Researcher: How does a nanobody hold a surface that mixes greasy side chains, exposed loop backbone and charged helix residues? That is the problem on this PIN domain-containing protein from Halobacteriales.

The target sequence is: MKRHTVNANALIYFSVGILPTAAHEQFRKAAEGKVTLEVPTIALVEAMFIMDRRDEIENIPVPVDAEQALSVFEQLPVTIVEDTPADARELPSHLGVFPSQMHDAMVVSNHANRNTDAIITSDEKMTDDYPTVWA

The starting nanobody, numbered sequentially rather than by an antibody scheme, is: QVQLVESGGGLVQSGDSLRLSCTASGRISSLISVGWYRQAPGKRRELVADILRSGNTGYADSVKGRFTISRDNTKDTVYLQMNSLKPEDTAVYYCNALSPYSPALYWGKGTQVTVSS

Predicted complex (target, then binder):
């Protein structure tokens, strides 16, 4: 069974209902029990923070706070997984790709350490160096 | 708070068509997703089809090419057109919606579809 790492932007896009086809299919498969979707804790926290601070995502009004955003994320067919000291030890290998985006570097470190099959993310910069699913 | 009411179920023969309707008490266009699940006796409830706020749709492999989900925002209704029905499609069909507000997940009471051979 495939296991994928979910980045914060995928959670955000789901919560406003605009996931593209390939990402949406993975969430559907997870709801059917055919795929495991893992959300690193740092990705969950980033998504909550963004939803709390922004009035809109992709020009869609989203008047929710962090607690309401968490309530939505908890209804998704995902499993929250821990960030670990091993993920921090892995981080330096990825800073060349993410020189100013430490949370993305932690997400890919978690992906590497947990040996997931792909990362579900809108970040096209990741597709050059990591297996990704989006469009 | 969203209330969902399903209709359109019934007893039909193999090869027949049915259209299910799910009407929301609120604005269906504001929901993150609306989906159809089904549960046959002794089986898990399974996702059959869903439609995202964007209009993007998805289907279970067992129904691709036979079922079509659609949405009419002016009637606050989501439809499931079921063609070429098989006895294996016999189940209670539930409408489900995910809202960005609390409680986040809403379910209808279900409508029975029975397909005889």
């Amino acid at each position: 069974m495939k296991r994928h790492t979910v980045n914060a932007n995928a959670l955000i896009y789901f919560s406003v209902g605009i996931l593209p086809t390939a990402a949406h299919e993975q969430f559907r498969k997870a709801a059917e029990g055919k795929v495991t979707l893992e959300v690193p804790t740092i990705a969950l926290v980033e998504a909550m923070f963004i939803m709390d601070r922004r009035d809109e995502i992709e020009n869609i009004p989203v008047p929710v706070d962090a607690e309401q955003a968490l309530s939505v994320f908890e209804q998704l067919p995902v499993t929250i997984v821990e960030d670990t000291p091993a993920d921090a030890r892995e981080l330096p290998s990825h800073l060349g790709v993410f020189p100013s985006q430490m949370h993305d570097a932690m997400v890919v470190s978690n992906h590497a350490n947990r040996n997931t099959d792909a990362i579900i993310t809108s970040d096209e910069k990741m597709t050059d160096d990591y297996p990704t699913v989006w469009a | 708070q969203v209330q969902l009411v399903e209709s359109g179920g019934g007893l039909v023969q193999s090869g027949d068509s049915l259209r299910l309707s799910c009407t929301a008490s609120g604005r269906i266009s504001s929901l993150i997703s609306v989906g159809w699940y089904r549960q046959a006796p002794g089986k898990r409830r399974e996702l059959v089809a869903d439609i995202l706020r964007s209009g993007n749709t998805g289907y279970a492999d067992s129904v691709k090419g036979r079922f079509t989900i659609s949405r009419d925002n002016t009637k606050d209704t989501v439809y499931l057109q079921m063609n070429s029905l098989k006895p294996e499609d016999t189940a209670v069909y539930y409408c489900n919606a995910l809202s960005p507000y609390s409680p986040a997940l809403y379910w209808g009471k279900g409508t029975q579809v029975t397909v005889s051979s």

Modeller: Nonpolar groups generally gain from burial, while polar groups need partners to replace the water they lose. All structures and binding effects here are computed predictions, not experimental measurements. Each step edits the parent sequence, the best binder so far.

Researcher: What do Y101M, P103A and A104G do in CDR3?

Modeller: Predicted binding is much weaker. M101 still meets target P63, and A103 gains contact with target Q68 and backbone hydrogen bonds to target S71 and Q75. However, G104 gives up alanine's contact with target V72. Losing that or the aromatic ring may outweigh the gains.

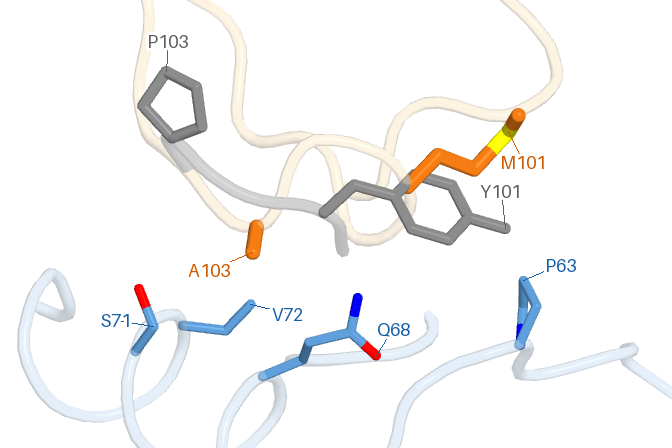
P103A and Y101M near target P63, Q68 and S71, with the old binder overlaid on the new pose, old side chains gray, new ones orange and target residues blue. Throughout, dashed lines are the polar contacts of just the one model drawn; some don't hold up in repeat predictions, and the text doesn't count them.

Researcher: What about I32T, N56V and G58D?

Modeller: They come out far behind in the prediction. In the parent sequence, I32 in CDR1 rests against target F14 and S15, and N56 in CDR2 hydrogen-bonds to the target L19 backbone, which valine's side chain cannot do. The variant has no reliable placement, so the cause is uncertain.

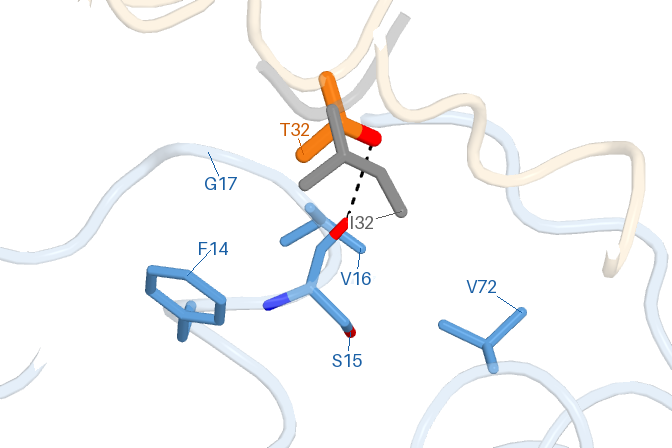
I32T beside target F14, S15 and V16.

Researcher: And I32F, R53K and L105D?

Modeller: These are expected to reduce affinity sharply. F32 meets target S15 and V16 instead of F14 and S15, while K53 keeps the backbone bond to target G17. D105 loses leucine's contact with target Q75, and Y101 leaves target P63. Those CDR3 losses may be responsible, despite extra packing by binder L98.

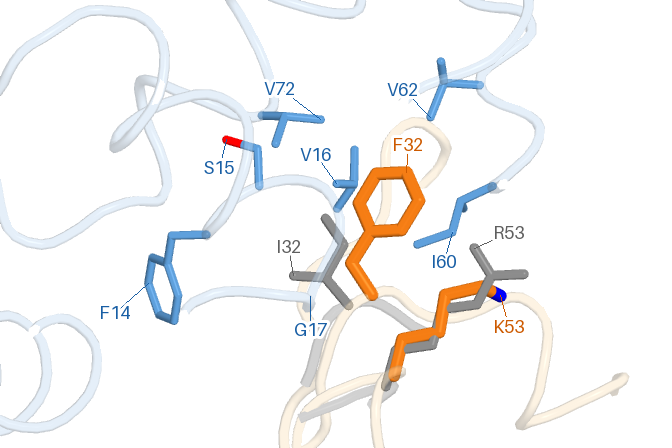
R53K and I32F near target S15, V16, G17 and I60.

Researcher: How do R53Y, S54I and Y59R fare?

Modeller: They are predicted to impair binding severely. Binder R53 and S54 originally pair with the backbone of target G17, and the Y59 backbone bonds to target R28. Isoleucine removes a hydroxyl and adds bulk, and arginine could repel target R28, but the new contacts are too uncertain to confirm either idea.

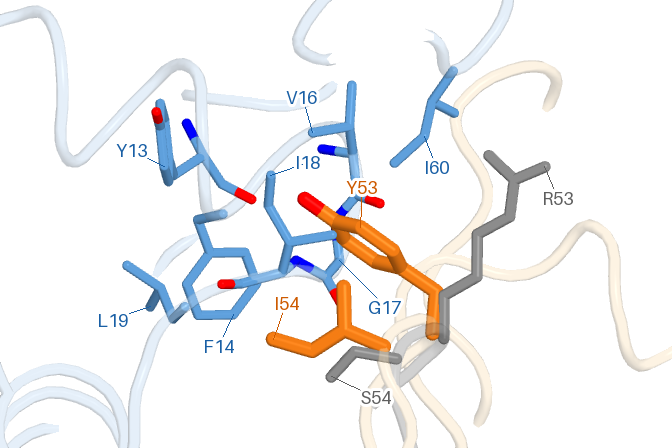
R53Y and S54I, overlaid on the earlier pose, by target G17 and I18.

Researcher: What happens with P100L, A104G and L105Y?

Modeller: Predicted binding is stronger, and this becomes the parent sequence. P100 only grazes the target, whereas L100 settles against target M51 and V64, nonpolar partners well suited to leucine. Y105 retains contact with target Q75, although L98 loses it and G104 leaves target V72. The new hydrophobic packing plausibly helps, but no edit is isolated.

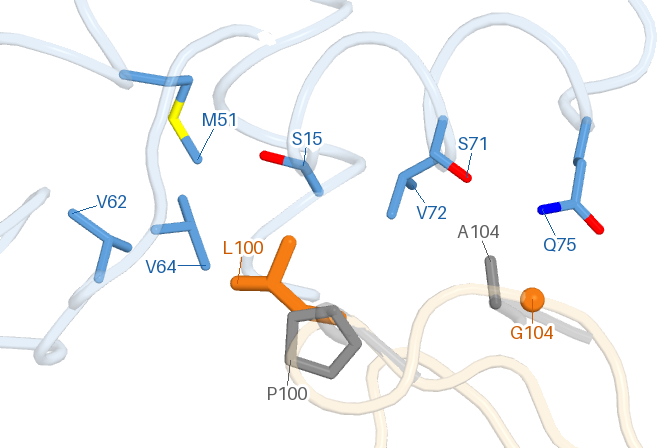
P100L and A104G near target M51, V64, V72 and Q75.

Researcher: What about L52H, R53L and Y59D?

Modeller: The variant falls far behind in the prediction. Binder L52 lies against target G17, L19 and H24, where a polar histidine may fit poorly. Without a trustworthy pose, that remains conjecture.

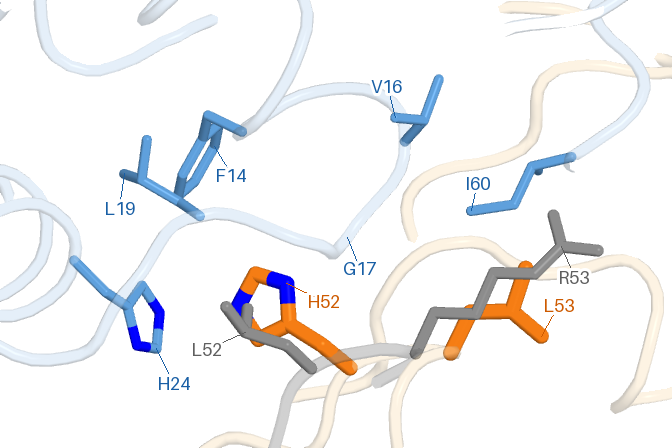
L52H and R53L near target G17, L19, H24 and I60.

Researcher: And I32N, T57A and P103A?

Modeller: They are expected to enhance affinity, and all carry forward. N32 trades isoleucine's contact with target F14 for one with target V16, and hydrogen-bonds to the target S15 backbone, a natural partner for an amide. A103 meets target Q68 rather than S71 and bonds through its backbone to target Q75; unlike proline, alanine has an NH to donate. Binder position 57 stays marginal. P103A also appears in the first step, so its effect cannot be read from either group.

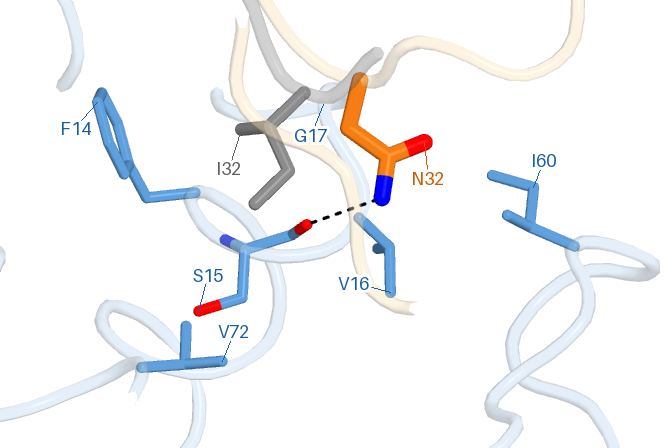
I32N beside target F14, S15 and V16.

Researcher: What follows from G58A, G104R and Y105G?

Modeller: Predicted binding is far weaker. A58 gains packing against target H24 and R28, but R104 finds no lasting partner, and G105 loses tyrosine's contacts with target Q75 and L76, including a backbone hydrogen bond. Uncovering that patch is a likely cost.

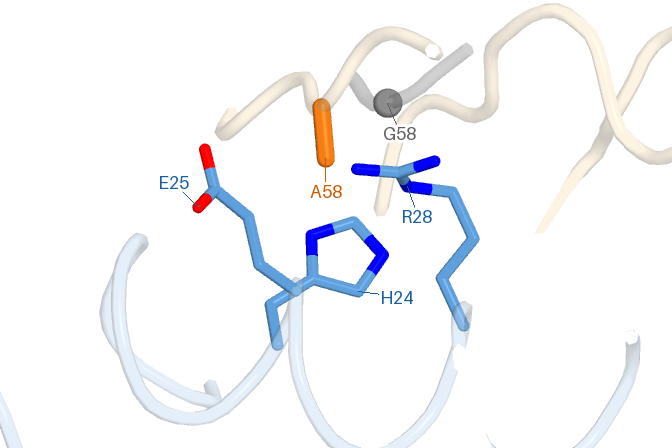
G58A beside target H24, E25 and R28.

Researcher: How about N32I, Y59W and L98K?

Modeller: A large reduction in affinity is expected. I32 regains target F14 but forfeits the bond to target S15, while W59 preserves the backbone bond to target R28. Where L98 meets target S15, K98 meets target F14, possibly paying to pull its charge out of water.

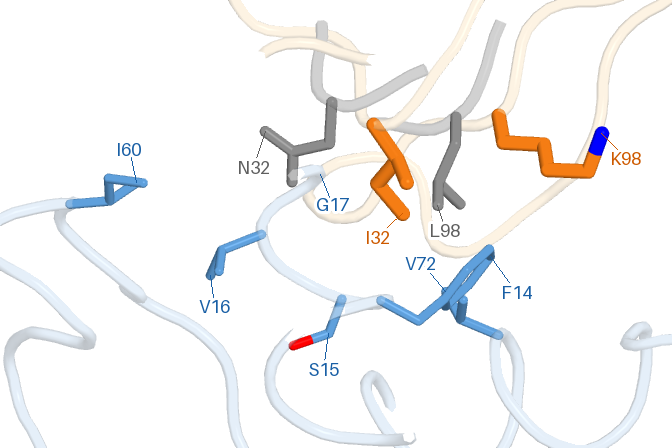
N32I and L98K near target F14, S15 and V72.

Researcher: What do D50S, L52V and Y101D do?

Modeller: They are predicted to impair binding greatly. The parent sequence bonds D50 to target H24, fits L52 against target G17, L19 and H24, and lays Y101 on target P63. Shorter side chains may fail to reach, though the variant cannot be placed with confidence.

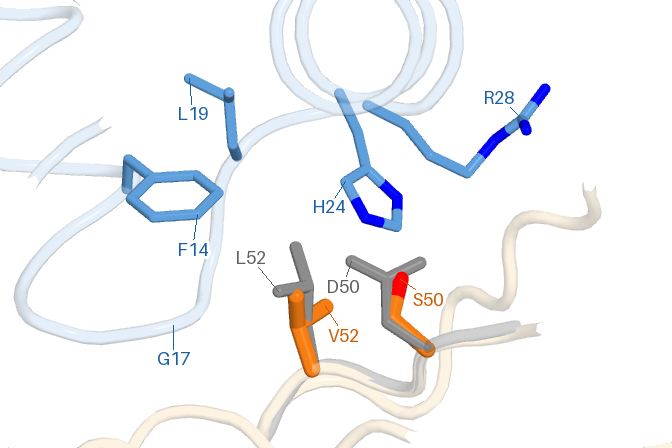
L52V and D50S, overlaid on the earlier pose, near target L19, H24 and R28.

Researcher: And I28G, N56S and Y59D?

Modeller: This set comes out ahead in the prediction and becomes the parent sequence. S56 exchanges asparagine's bond to the target L19 backbone for a hydrogen bond and packing with target H24. D59 loses the backbone bond to target R28, but binder D50 gains a salt bridge with that arginine, and binder K64 no longer holds a positive charge nearby. Better charge pairing may contribute. Binder position 28 makes no lasting contact either way.

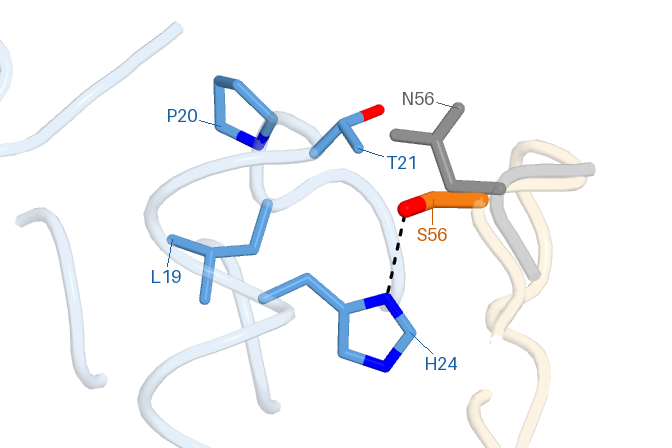
N56S near target L19, T21 and H24.

Researcher: What about S54D, G58L and L100W?

Modeller: Predicted binding is much weaker. W100 spreads further than leucine, reaching target A69 and F73, and L58 gains target H24, E25 and R28. Yet D54 loses serine's bonds to target G17 and contact with target I18, and framework A60 and D61 lose contacts with target E32 and K34. Added bulk apparently does not compensate.

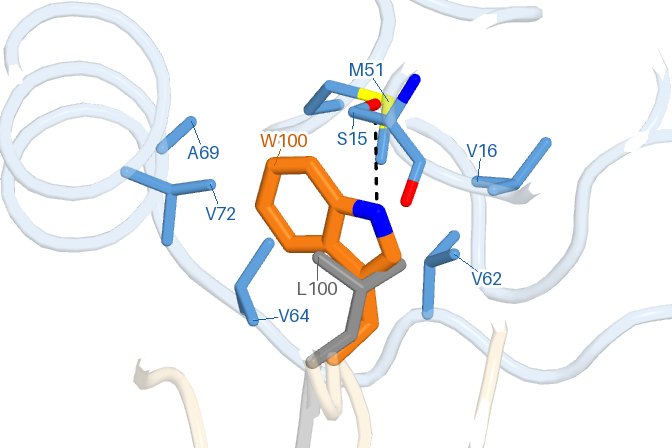
L100W among target S15, M51, V64, A69 and V72.

Researcher: How do N32H, A57M and D59W fare?

Modeller: They are expected to reduce affinity. H32 still touches target V16 but lacks the hydrogen bond that N32 now makes to its backbone. M57 and W59 remain peripheral, and the framework loses its backbone bond to target E32. Either missing bond could matter.

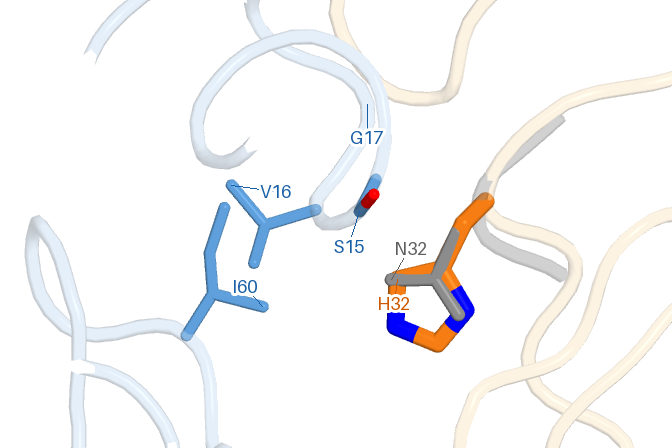
N32H beside target S15, V16 and G17.

Researcher: What happens with D59Y, L100V and Y105A?

Modeller: The design comes out behind in the prediction. Y59 restores its backbone bond to target R28, but binder K64 again approaches that charge and the D50 salt bridge disappears. V100 meets target V62 and V64 while losing target V16, M51, P63 and V72; A105 holds target Q75 but loses target L76. Thinner packing and poorer charge pairing are both plausible causes.

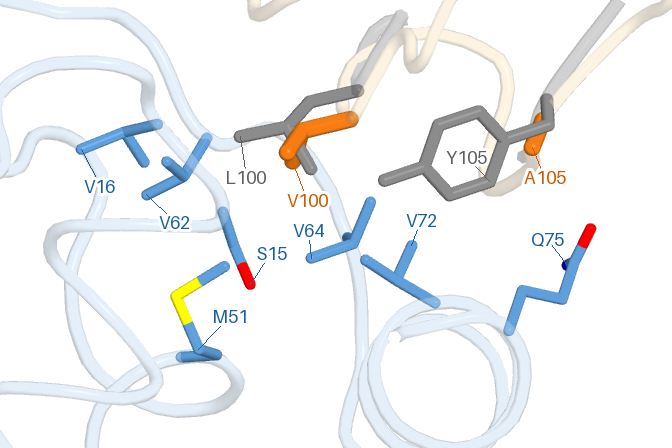
L100V and Y105A near target M51, V64, V72 and Q75.

Researcher: And L52Q, R53H and L98V?

Modeller: Predicted binding is far weaker. Q52 adds hydrogen bonds to target I18, L19 and H24 but loses leucine's contact with target F14. H53 keeps arginine's contacts, and V98 only skims target S15. Binder S54 loses a bond to target G17, and S56 its bond to target H24, so the new bonds may merely displace existing ones.

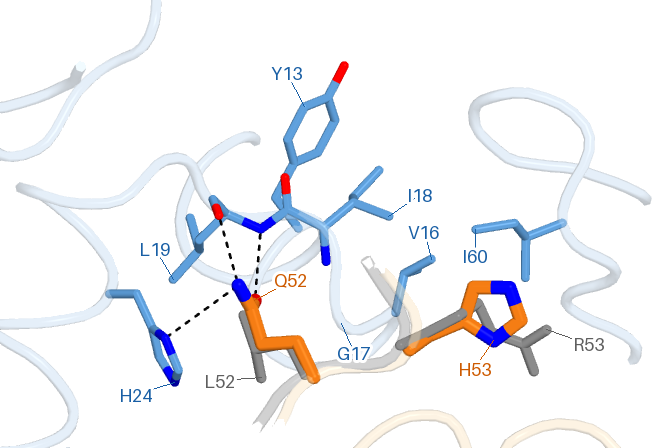
L52Q and R53H near target G17, I18, L19 and H24.

Researcher: Which design is best overall?

Modeller: The one carrying I28G, I32N, N56S, T57A, Y59D, P100L, P103A, A104G and L105Y. Its predicted binding is much stronger than the start's, and its interface is modelled with confidence.

Its sequence is: QVQLVESGGGLVQSGDSLRLSCTASGRGSSLNSVGWYRQAPGKRRELVADILRSGSAGDADSVKGRFTISRDNTKDTVYLQMNSLKPEDTAVYYCNALSLYSAGYYWGKGTQVTVSS

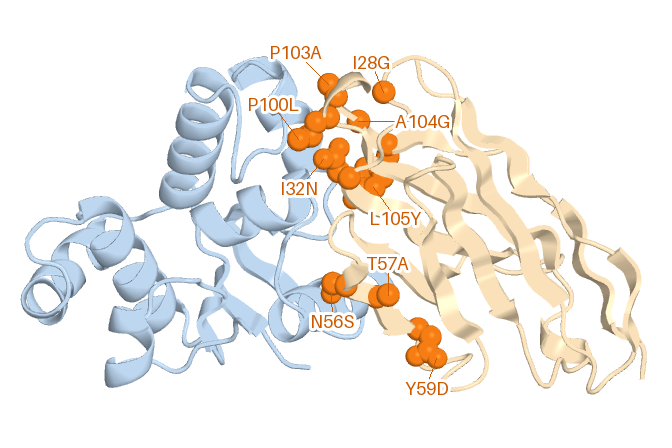
The whole final complex, target pale blue and binder pale orange, with side chains that differ from the start as orange spheres.

Researcher: What does this target want from a binder?

Modeller: Because edits come in groups, individual preferences are inferences. The predictions favor backbone pairing of binder positions 53 and 54 with target G17, with a small serine at 54, and an amide at binder 32 for the backbone around target S15 and V16. They favor aspartate at binder 50 for target H24 and R28, and serine at 56 for that same histidine.

For packing, they favor leucine at binder 52 against target F14 and L19, at 98 by target S15, and at 100 among target V16, M51 and V72. Tyrosines at binder 101 and 105 cover target P63 and the Q75 and L76 patch. They argue against shrinking these side chains, making the leucines polar, placing positive charge near target R28, or adding bulk at the expense of the loop's hydrogen bonds.